# Editing a nanobody against a bacterial metal-sulfur cluster biosynthetic enzyme

Target, a bacterial metal-sulfur cluster biosynthetic enzyme: MEKNLSVEDITQAIANVMHPSIDRSLMDLGMIRDIALTGNTASLSLLLPFPGIPILSFLEKSLKESVIPLGVDLEIKIGQMNQEEIQNFLAMEKEAWKGL

Starting nanobody, numbered sequentially along the chain: QVQLVESGGGSVQAGGSLRLSCAASGSTLSNYVMGWFRQAPGKEREGVAALRAQSGNTGYANSVKGRFTVSLDNAKNTVYLQMNSLKPEDTALYYCAADEFGYVGLDNEDDYDYWGQGTQVTVSA

Computed backbone of the complex, before any changes:
Amino acid sequence: MEKNLSVEDITQAIANVMHPSIDRSLMDLGMIRDIALTGNTASLSLLLPFPGIPILSFLEKSLKESVIPLGVDLEIKIGQMNQEEIQNFLAMEKEAWKGL
Amino acid sequence: QVQLVESGGGSVQAGGSLRLSCAASGSTLSNYVMGWFRQAPGKEREGVAALRAQSGNTGYANSVKGRFTVSLDNAKNTVYLQMNSLKPEDTALYYCAADEFGYVGLDNEDDYDYWGQGTQVTVSA
Repeated sequence: MEKNLSVEDITQAIANVMHPSIDRSLMDLGMIRDIALTGNTASLSLLLPFPGIPILSFLEKSLKESVIPLGVDLEIKIGQMNQEEIQNFLAMEKEAWKGL
Repeated sequence: QVQLVESGGGSVQAGGSLRLSCAASGSTLSNYVMGWFRQAPGKEREGVAALRAQSGNTGYANSVKGRFTVSLDNAKNTVYLQMNSLKPEDTALYYCAADEFGYVGLDNEDDYDYWGQGTQVTVSA
């Protein structure tokens, strides 16, 4: 009996993706929303705390690589955090900035 | 290309204060991580303070917490290190460093792409 792929499987893979300079996952930082699966294509929203970040391409690559073992393509929509989400992000960055 | 020039070093008695400046030219610092490092004679260079320009968040080595403050003036494209309650063990050559990609902190000095020439701070007992 083959195991069917679910949104929960995608969510578990994405939950393990860590920020490169903050000792927190992208999900814990509030950067991931709207995980969905349609056929063989997963999708999510990547929410940014600022209009542009230098590491965007690195984050996209890390997210896509996390679901390769599941055999799905990942589509990423870029979005922006609201003010409450930004404040939470900034607090976590201050607490967990790597190498401090 | 970014070029960094430190200034504000000098000699001061223990308990005194100094403010170091790091003026940047060639590019704005708005997306950079800025770091202050120091090297005492015969010792390895160590991280002192870092500032992430986009967020305004800062971090400090334990030896300087509560005494040193790093800040950025975007209009002057200049990073400052305010050093209060100085101690003889703060005597060192102080460097400003910058990283365009934002991965770095105080433990990643090899990954900082741009460095100033350094400014000497001497604290006498």

Every structure and binding outcome here is a computed prediction, not a measurement.

## Design 1

Does Gln54→Phe loosen the binder's predicted hold on the target?

Result: Yes, the modelled hold is far weaker than in the reference, the best design so far (here, the starting nanobody). In CDR2, Gln54 rests against target Phe50 and hydrogen-bonds to the backbone of target Gly52. With Phe, no reliable binding arrangement emerges. A rigid ring may fit this target loop less well than a flexible chain.

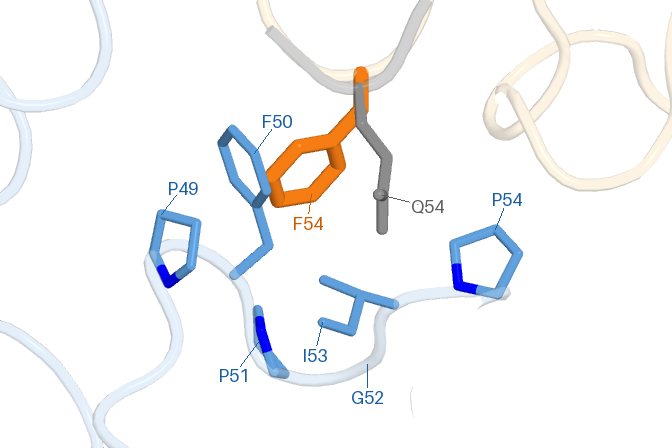
Gln54→Phe, overlaid on the reference pose near target Phe50 and Gly52, with the old side chain gray, the new one orange and target residues blue. Throughout, dashed lines are the polar contacts of just the one model drawn; the description keeps to bonds found in a majority of the models.

## Design 2

Do Ser55→Lys and Gly59→Lys together damage predicted binding?

Result: They do; predicted binding suffers badly. In the reference's CDR2, Ser55 lies against target Phe50 and hydrogen-bonds to target Glu93, while Gly59 grazes target Trp97 and Leu100. The edited binder has no dependable pose. Two long, charged side chains may crowd the interface, but their effects cannot be separated.

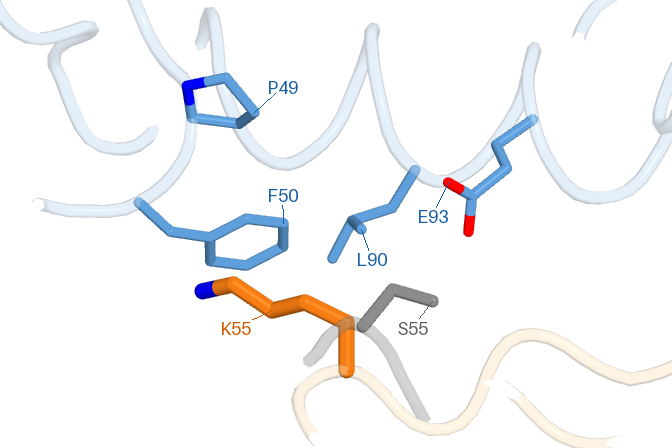
Ser55→Lys, overlaid on the reference pose near target Phe50, Leu90 and Glu93.

## Design 3

How is predicted binding affected by Gln54→Phe with Asp107→Tyr?

Result: Very negatively. The edits replace Gln54, beside target Phe50, and CDR3's Asp107, which leans on target Gly99. The complex cannot be modelled with confidence. Since Phe54 alone already has this effect, little is learned about Tyr107.

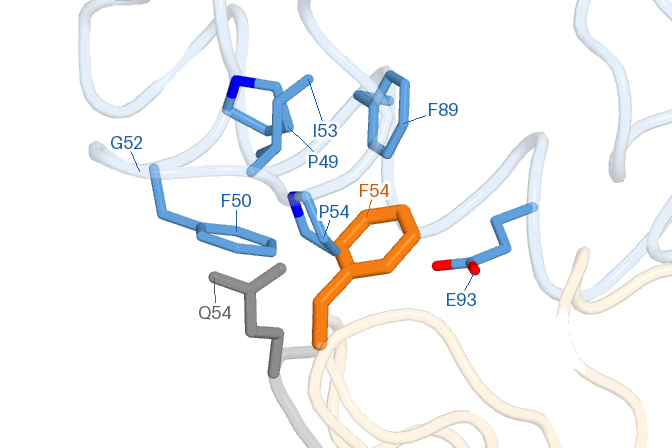
Gln54→Phe near target Phe50, Gly52 and Glu93.

## Design 4

Are Arg52→Lys and Phe101→Met expected to increase affinity?

Result: Yes, an increase is expected, and this design becomes the reference. In CDR2, Lys52 keeps arginine's hydrogen bond to target Ser21, salt bridge with target Glu93 and contact with target Trp97, and now also packs against Glu93. In CDR3, Met101 only brushes target Pro54 and Ile55, as Phe did. Lysine's smaller charged tip may fit better, though this design alone cannot divide the credit.

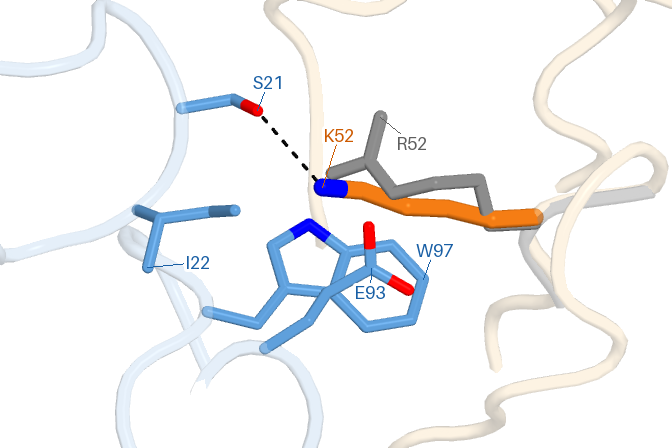
Arg52→Lys among target Ser21, Ile22, Glu93 and Trp97.

## Design 5

Does Ala50→Asn weaken the binder's modelled grip?

Result: Yes, the modelled grip is much weaker. The methyl group of Ala50, in CDR2, sits against target Trp97. With Asn, the binder finds no convincing position. The space beside the tryptophan ring probably has little room for a larger side chain.

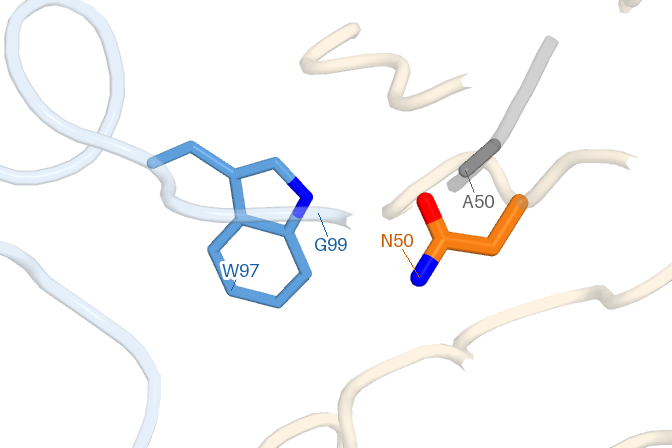
Ala50→Asn beside target Trp97 and Gly99.

## Design 6

Does Gly105→Leu harm predicted binding?

Result: It does; predicted binding suffers severely. Gly105 in CDR3 only skims target Trp97, Lys98 and Gly99, yet Leu leaves the pose unresolved. On either side, binder Val104 and Leu106 make backbone hydrogen bonds to the target. Glycine may supply the close approach or backbone shape those bonds need.

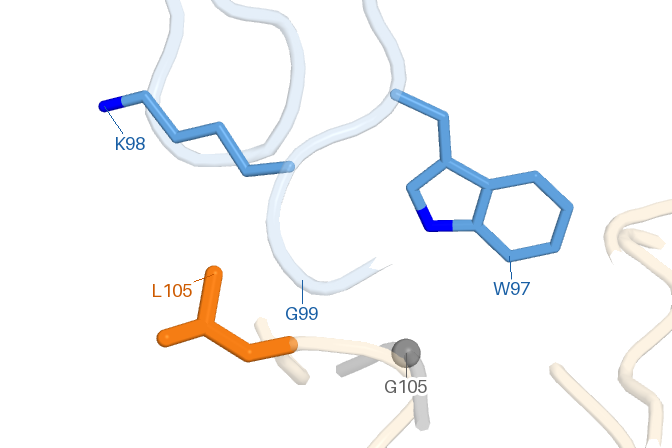
Gly105→Leu, overlaid on the reference pose near target Trp97, Lys98 and Gly99.

## Design 7

What do Asn57→Leu and Gly105→Ile do to predicted binding?

Result: They lower it sharply, leaving no trustworthy pose. Asn57 in CDR2 meets a target helix, hydrogen-bonding to the Leu90 backbone and to Glu93 while resting on Lys94. Leucine's side chain cannot make those bonds, and Ile105 adds bulk where leucine already fared poorly. Either edit could be responsible.

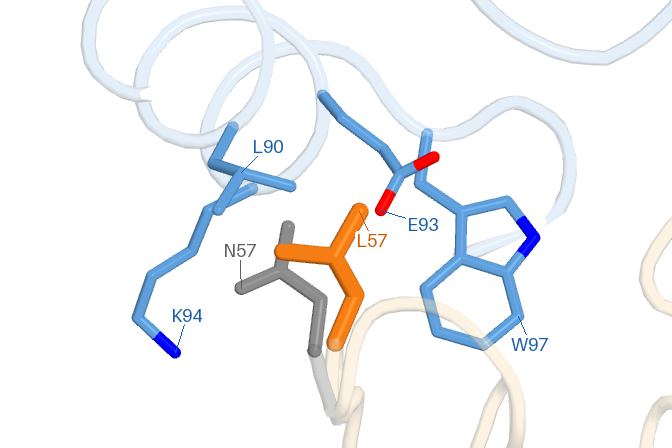
Asn57→Leu, overlaid on the reference pose near target Leu90, Glu93 and Lys94.

## Design 8

Is Lys52→Arg expected to raise affinity?

Result: No; a decrease is expected. Arg makes the same kinds of contact as Lys with target Ser21, Glu93 and Trp97. Elsewhere, however, binder Leu106 and Asp107 both lose their backbone hydrogen bonds to target Gly99. The bulkier guanidinium group may shift how the binder sits. Because Met101 stays in place, this comparison shows that Lys52 itself helps the prediction.

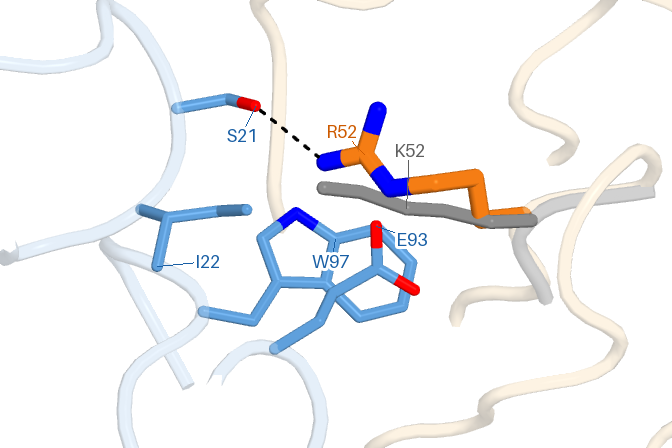
Lys52→Arg among target Ser21, Ile22, Glu93 and Trp97.

## Design 9

Does Ala50→Leu reduce the predicted hold on the target?

Result: Yes, the predicted hold is greatly reduced. Leu keeps alanine's contact with target Trp97 and also reaches target Leu100, but binder Asp107 loses its backbone hydrogen bond to target Gly99. Polar Asn and nonpolar Leu both do badly here, which suggests that size is the problem.

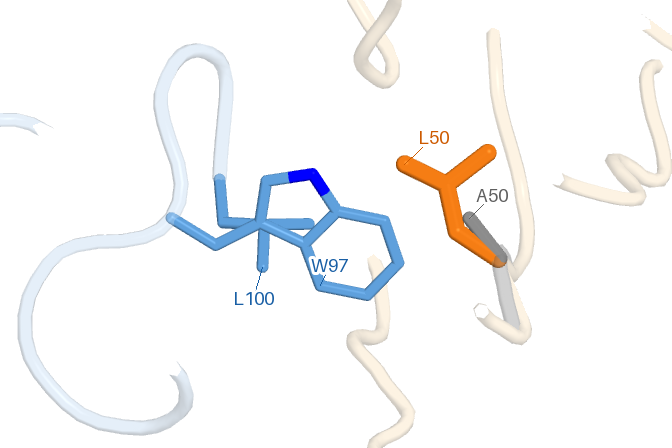
Ala50→Leu beside target Trp97 and Leu100.

## Design 10

Do Ala50→Lys and Thr58→Val impair modelled binding?

Result: They do; modelled binding drops steeply, and no credible complex forms. Lys puts a long, charged chain where Ala50 meets target Trp97. Thr58, also in CDR2, has only glancing contact with target Lys94 and Trp97. Earlier designs make Lys50 the likelier cause, but Val58 is not tested alone.

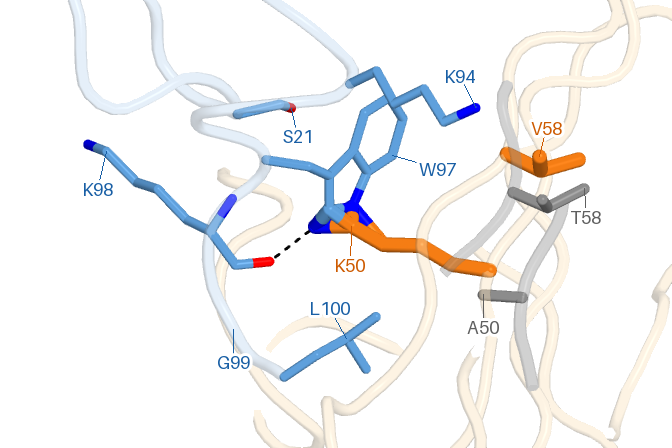
Ala50→Lys and Thr58→Val near target Lys94, Trp97 and Leu100.

## Design 11

How does Tyr103→Phe affect predicted binding?

Result: Positively, and this design becomes the reference. Both rings, in CDR3, nestle against target Pro20, Ile55 and Phe58, so the contacts alone do not explain the gain. The patch is nonpolar and tyrosine's hydroxyl makes no hydrogen bond to the target. Removing it may avoid the cost of burying an unpaired polar group.

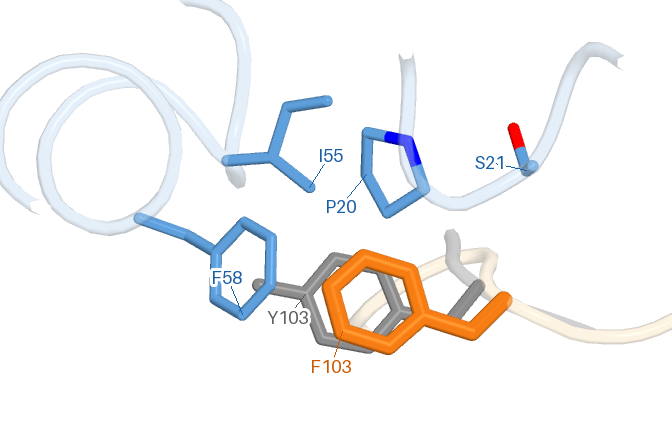
Tyr103→Phe against target Pro20, Ile55 and Phe58.

## Design 12

Is Gly105→Gln expected to improve affinity?

Result: No; affinity is expected to fall. Where glycine lightly touches target residues Trp97 to Leu100, Gln presses on target Lys98. Binder Leu106 and Asp107 lose their backbone hydrogen bonds to target Gly99; Leu106 instead bonds to the Lys98 backbone and packs against Gly99. A side chain here seems to push the two loops out of their preferred alignment.

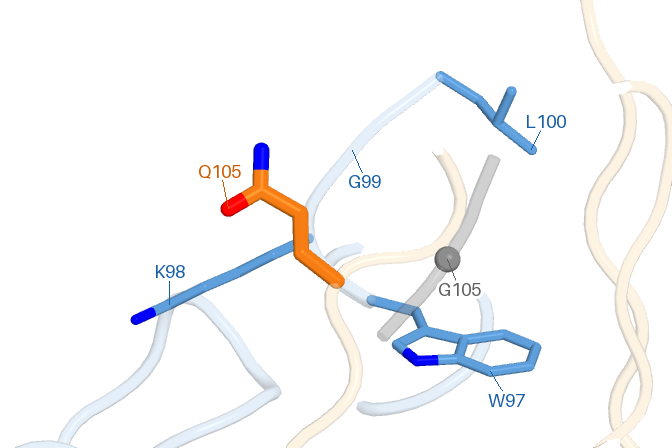
Gly105→Gln alongside target Trp97, Lys98, Gly99 and Leu100.

## Design 13

Does Leu106→Ser loosen the binder's computed grip?

Result: Yes, the computed grip is far looser, and the binder's placement becomes uncertain. Leu106 in CDR3 bonds backbone to backbone with target Gly99 and lays its side chain on target Leu100. Serine could in principle keep the backbone bond, so the missing hydrophobic contact is the more plausible cause.

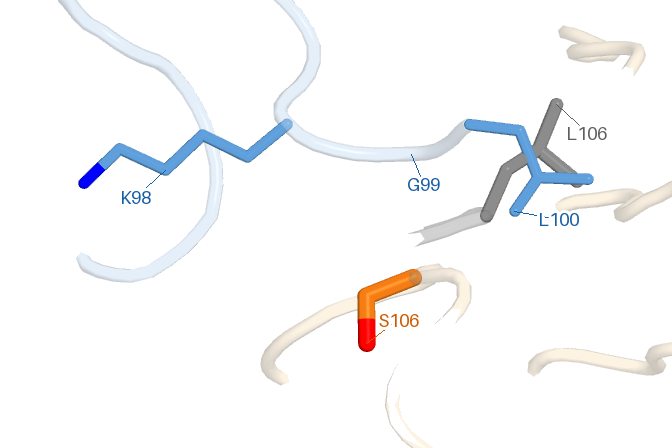
Leu106→Ser near target Lys98, Gly99 and Leu100.

## Design 14

Does Leu106→Gln damage predicted binding?

Result: It does; predicted binding suffers greatly, again without a reliable pose. Glutamine is much closer to leucine in size than serine is, but offers a polar amide to target Leu100. Together, the two designs suggest that this position needs nonpolar surface as well as reach.

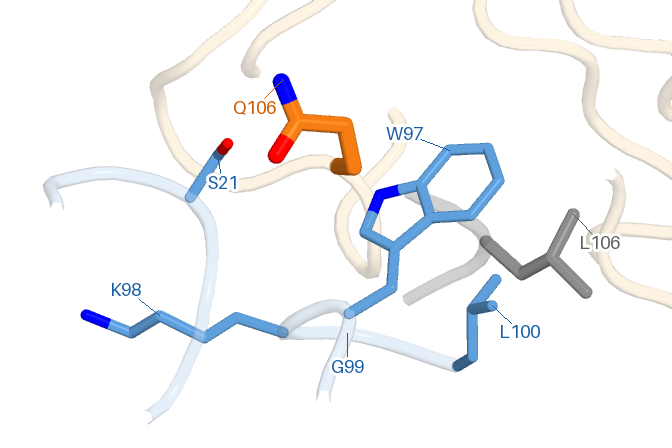
Leu106→Gln, overlaid on the reference pose near target Trp97, Gly99 and Leu100.

## Design 15

How is modelled binding affected by Gln54→Tyr?

Result: Very negatively. In the current reference, Gln54 simply rests on target Phe50. Tyr keeps that contact and adds packing and a hydrogen bond with target Glu93, while binder Ser55 loses its contact with Phe50. As with Phe54, the ring may be too bulky, here apparently displacing its neighbour. Added contacts do not guarantee a better prediction.

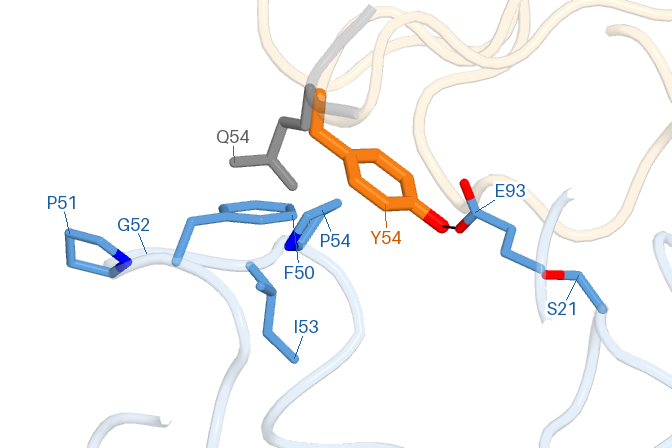
Gln54→Tyr near target Phe50, Gly52 and Glu93.

## Design 16

Is Asp107→Leu expected to strengthen binding?

Result: No; a large decrease is expected, with no well-defined pose. Asp107 sits against target Gly99 and shares a backbone hydrogen bond with it. Leucine has the same backbone groups, so the contacts leave the loss unexplained. Aspartate may help shape CDR3 or suit the solvent better.

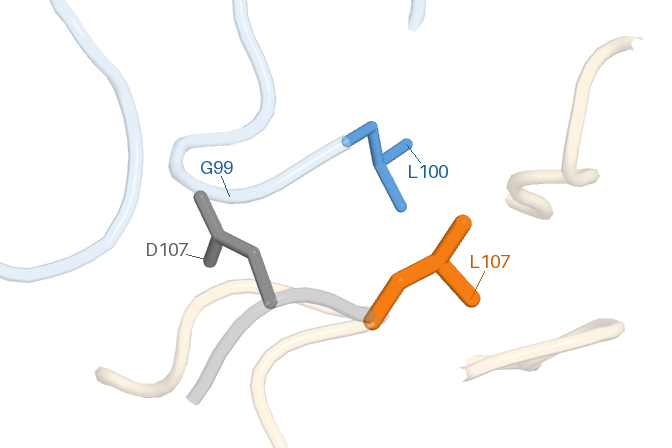
Asp107→Leu, overlaid on the reference pose near target Gly99 and Leu100.

## Design 17

Does Asn57→Ser reduce the binder's predicted hold?

Result: Yes, the predicted hold is reduced. Ser keeps the hydrogen bond to target Glu93 and packs against Glu93 and Trp97, but gives up asparagine's bond to the target Leu90 backbone and its contact with target Lys94. The longer amide seems better able to span both hydrogen-bond partners on this helix.

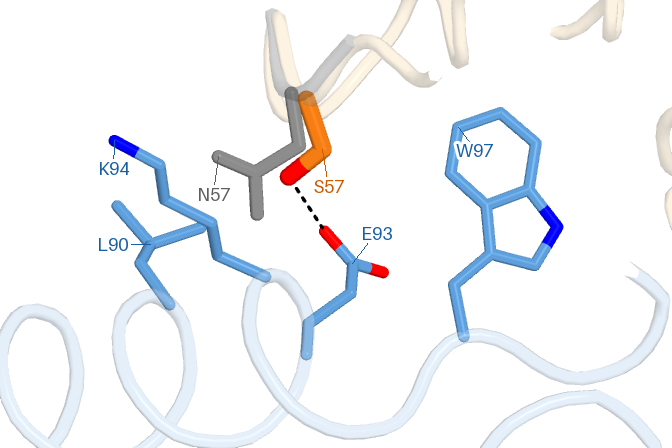
Asn57→Ser near target Leu90, Glu93, Lys94 and Trp97.

## The best design overall

Design 11 is the best, carrying Arg52→Lys, Phe101→Met and Tyr103→Phe. It is predicted to bind far better than the starting nanobody, with moderate confidence in its interface.

Final sequence: QVQLVESGGGSVQAGGSLRLSCAASGSTLSNYVMGWFRQAPGKEREGVAALKAQSGNTGYANSVKGRFTVSLDNAKNTVYLQMNSLKPEDTALYYCAADEMGFVGLDNEDDYDYWGQGTQVTVSA

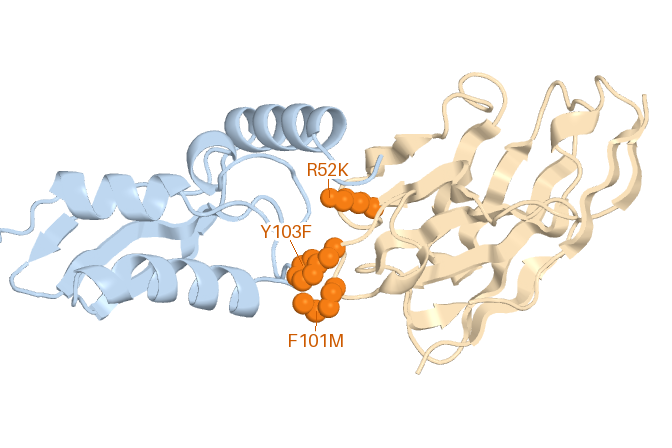
The whole final complex, with the target pale blue, the binder pale orange and the side chains that differ from the start as orange spheres.

## What this target wants from a binder

Around target Trp97, the predictions favor a close fit. The ring is met by binder Val33 in CDR1, a small Ala50, and Lys52, which is preferred over Arg. Target Glu93 takes polar partners: the positive charge of binder Lys52 and hydrogen bonds from Ser55 and Asn57. The amide of Asn57 also reaches the target Leu90 backbone.

On the nonpolar surfaces, the predictions favor binder Phe103 over Tyr against target Pro20, Ile55 and Phe58, and a hydrophobic Leu106 against target Leu100. Binder Gln54 and Ser55 cover target Phe50, and binder Asn31 rests on target Pro54. Met101 is carried along, but its own contribution is unknown.

The favored CDR3 pairs its backbone with the target's C-terminal loop, binder Val104 with target Trp97 and binder Leu106 and Asp107 with target Gly99, keeping Gly105 between them. On the binder, the predictions argue against anything larger than Ala at 50, aromatic rings at 54, shortening Asn57 to Ser, adding a side chain at 105, polar residues at 106 and Leu at 107.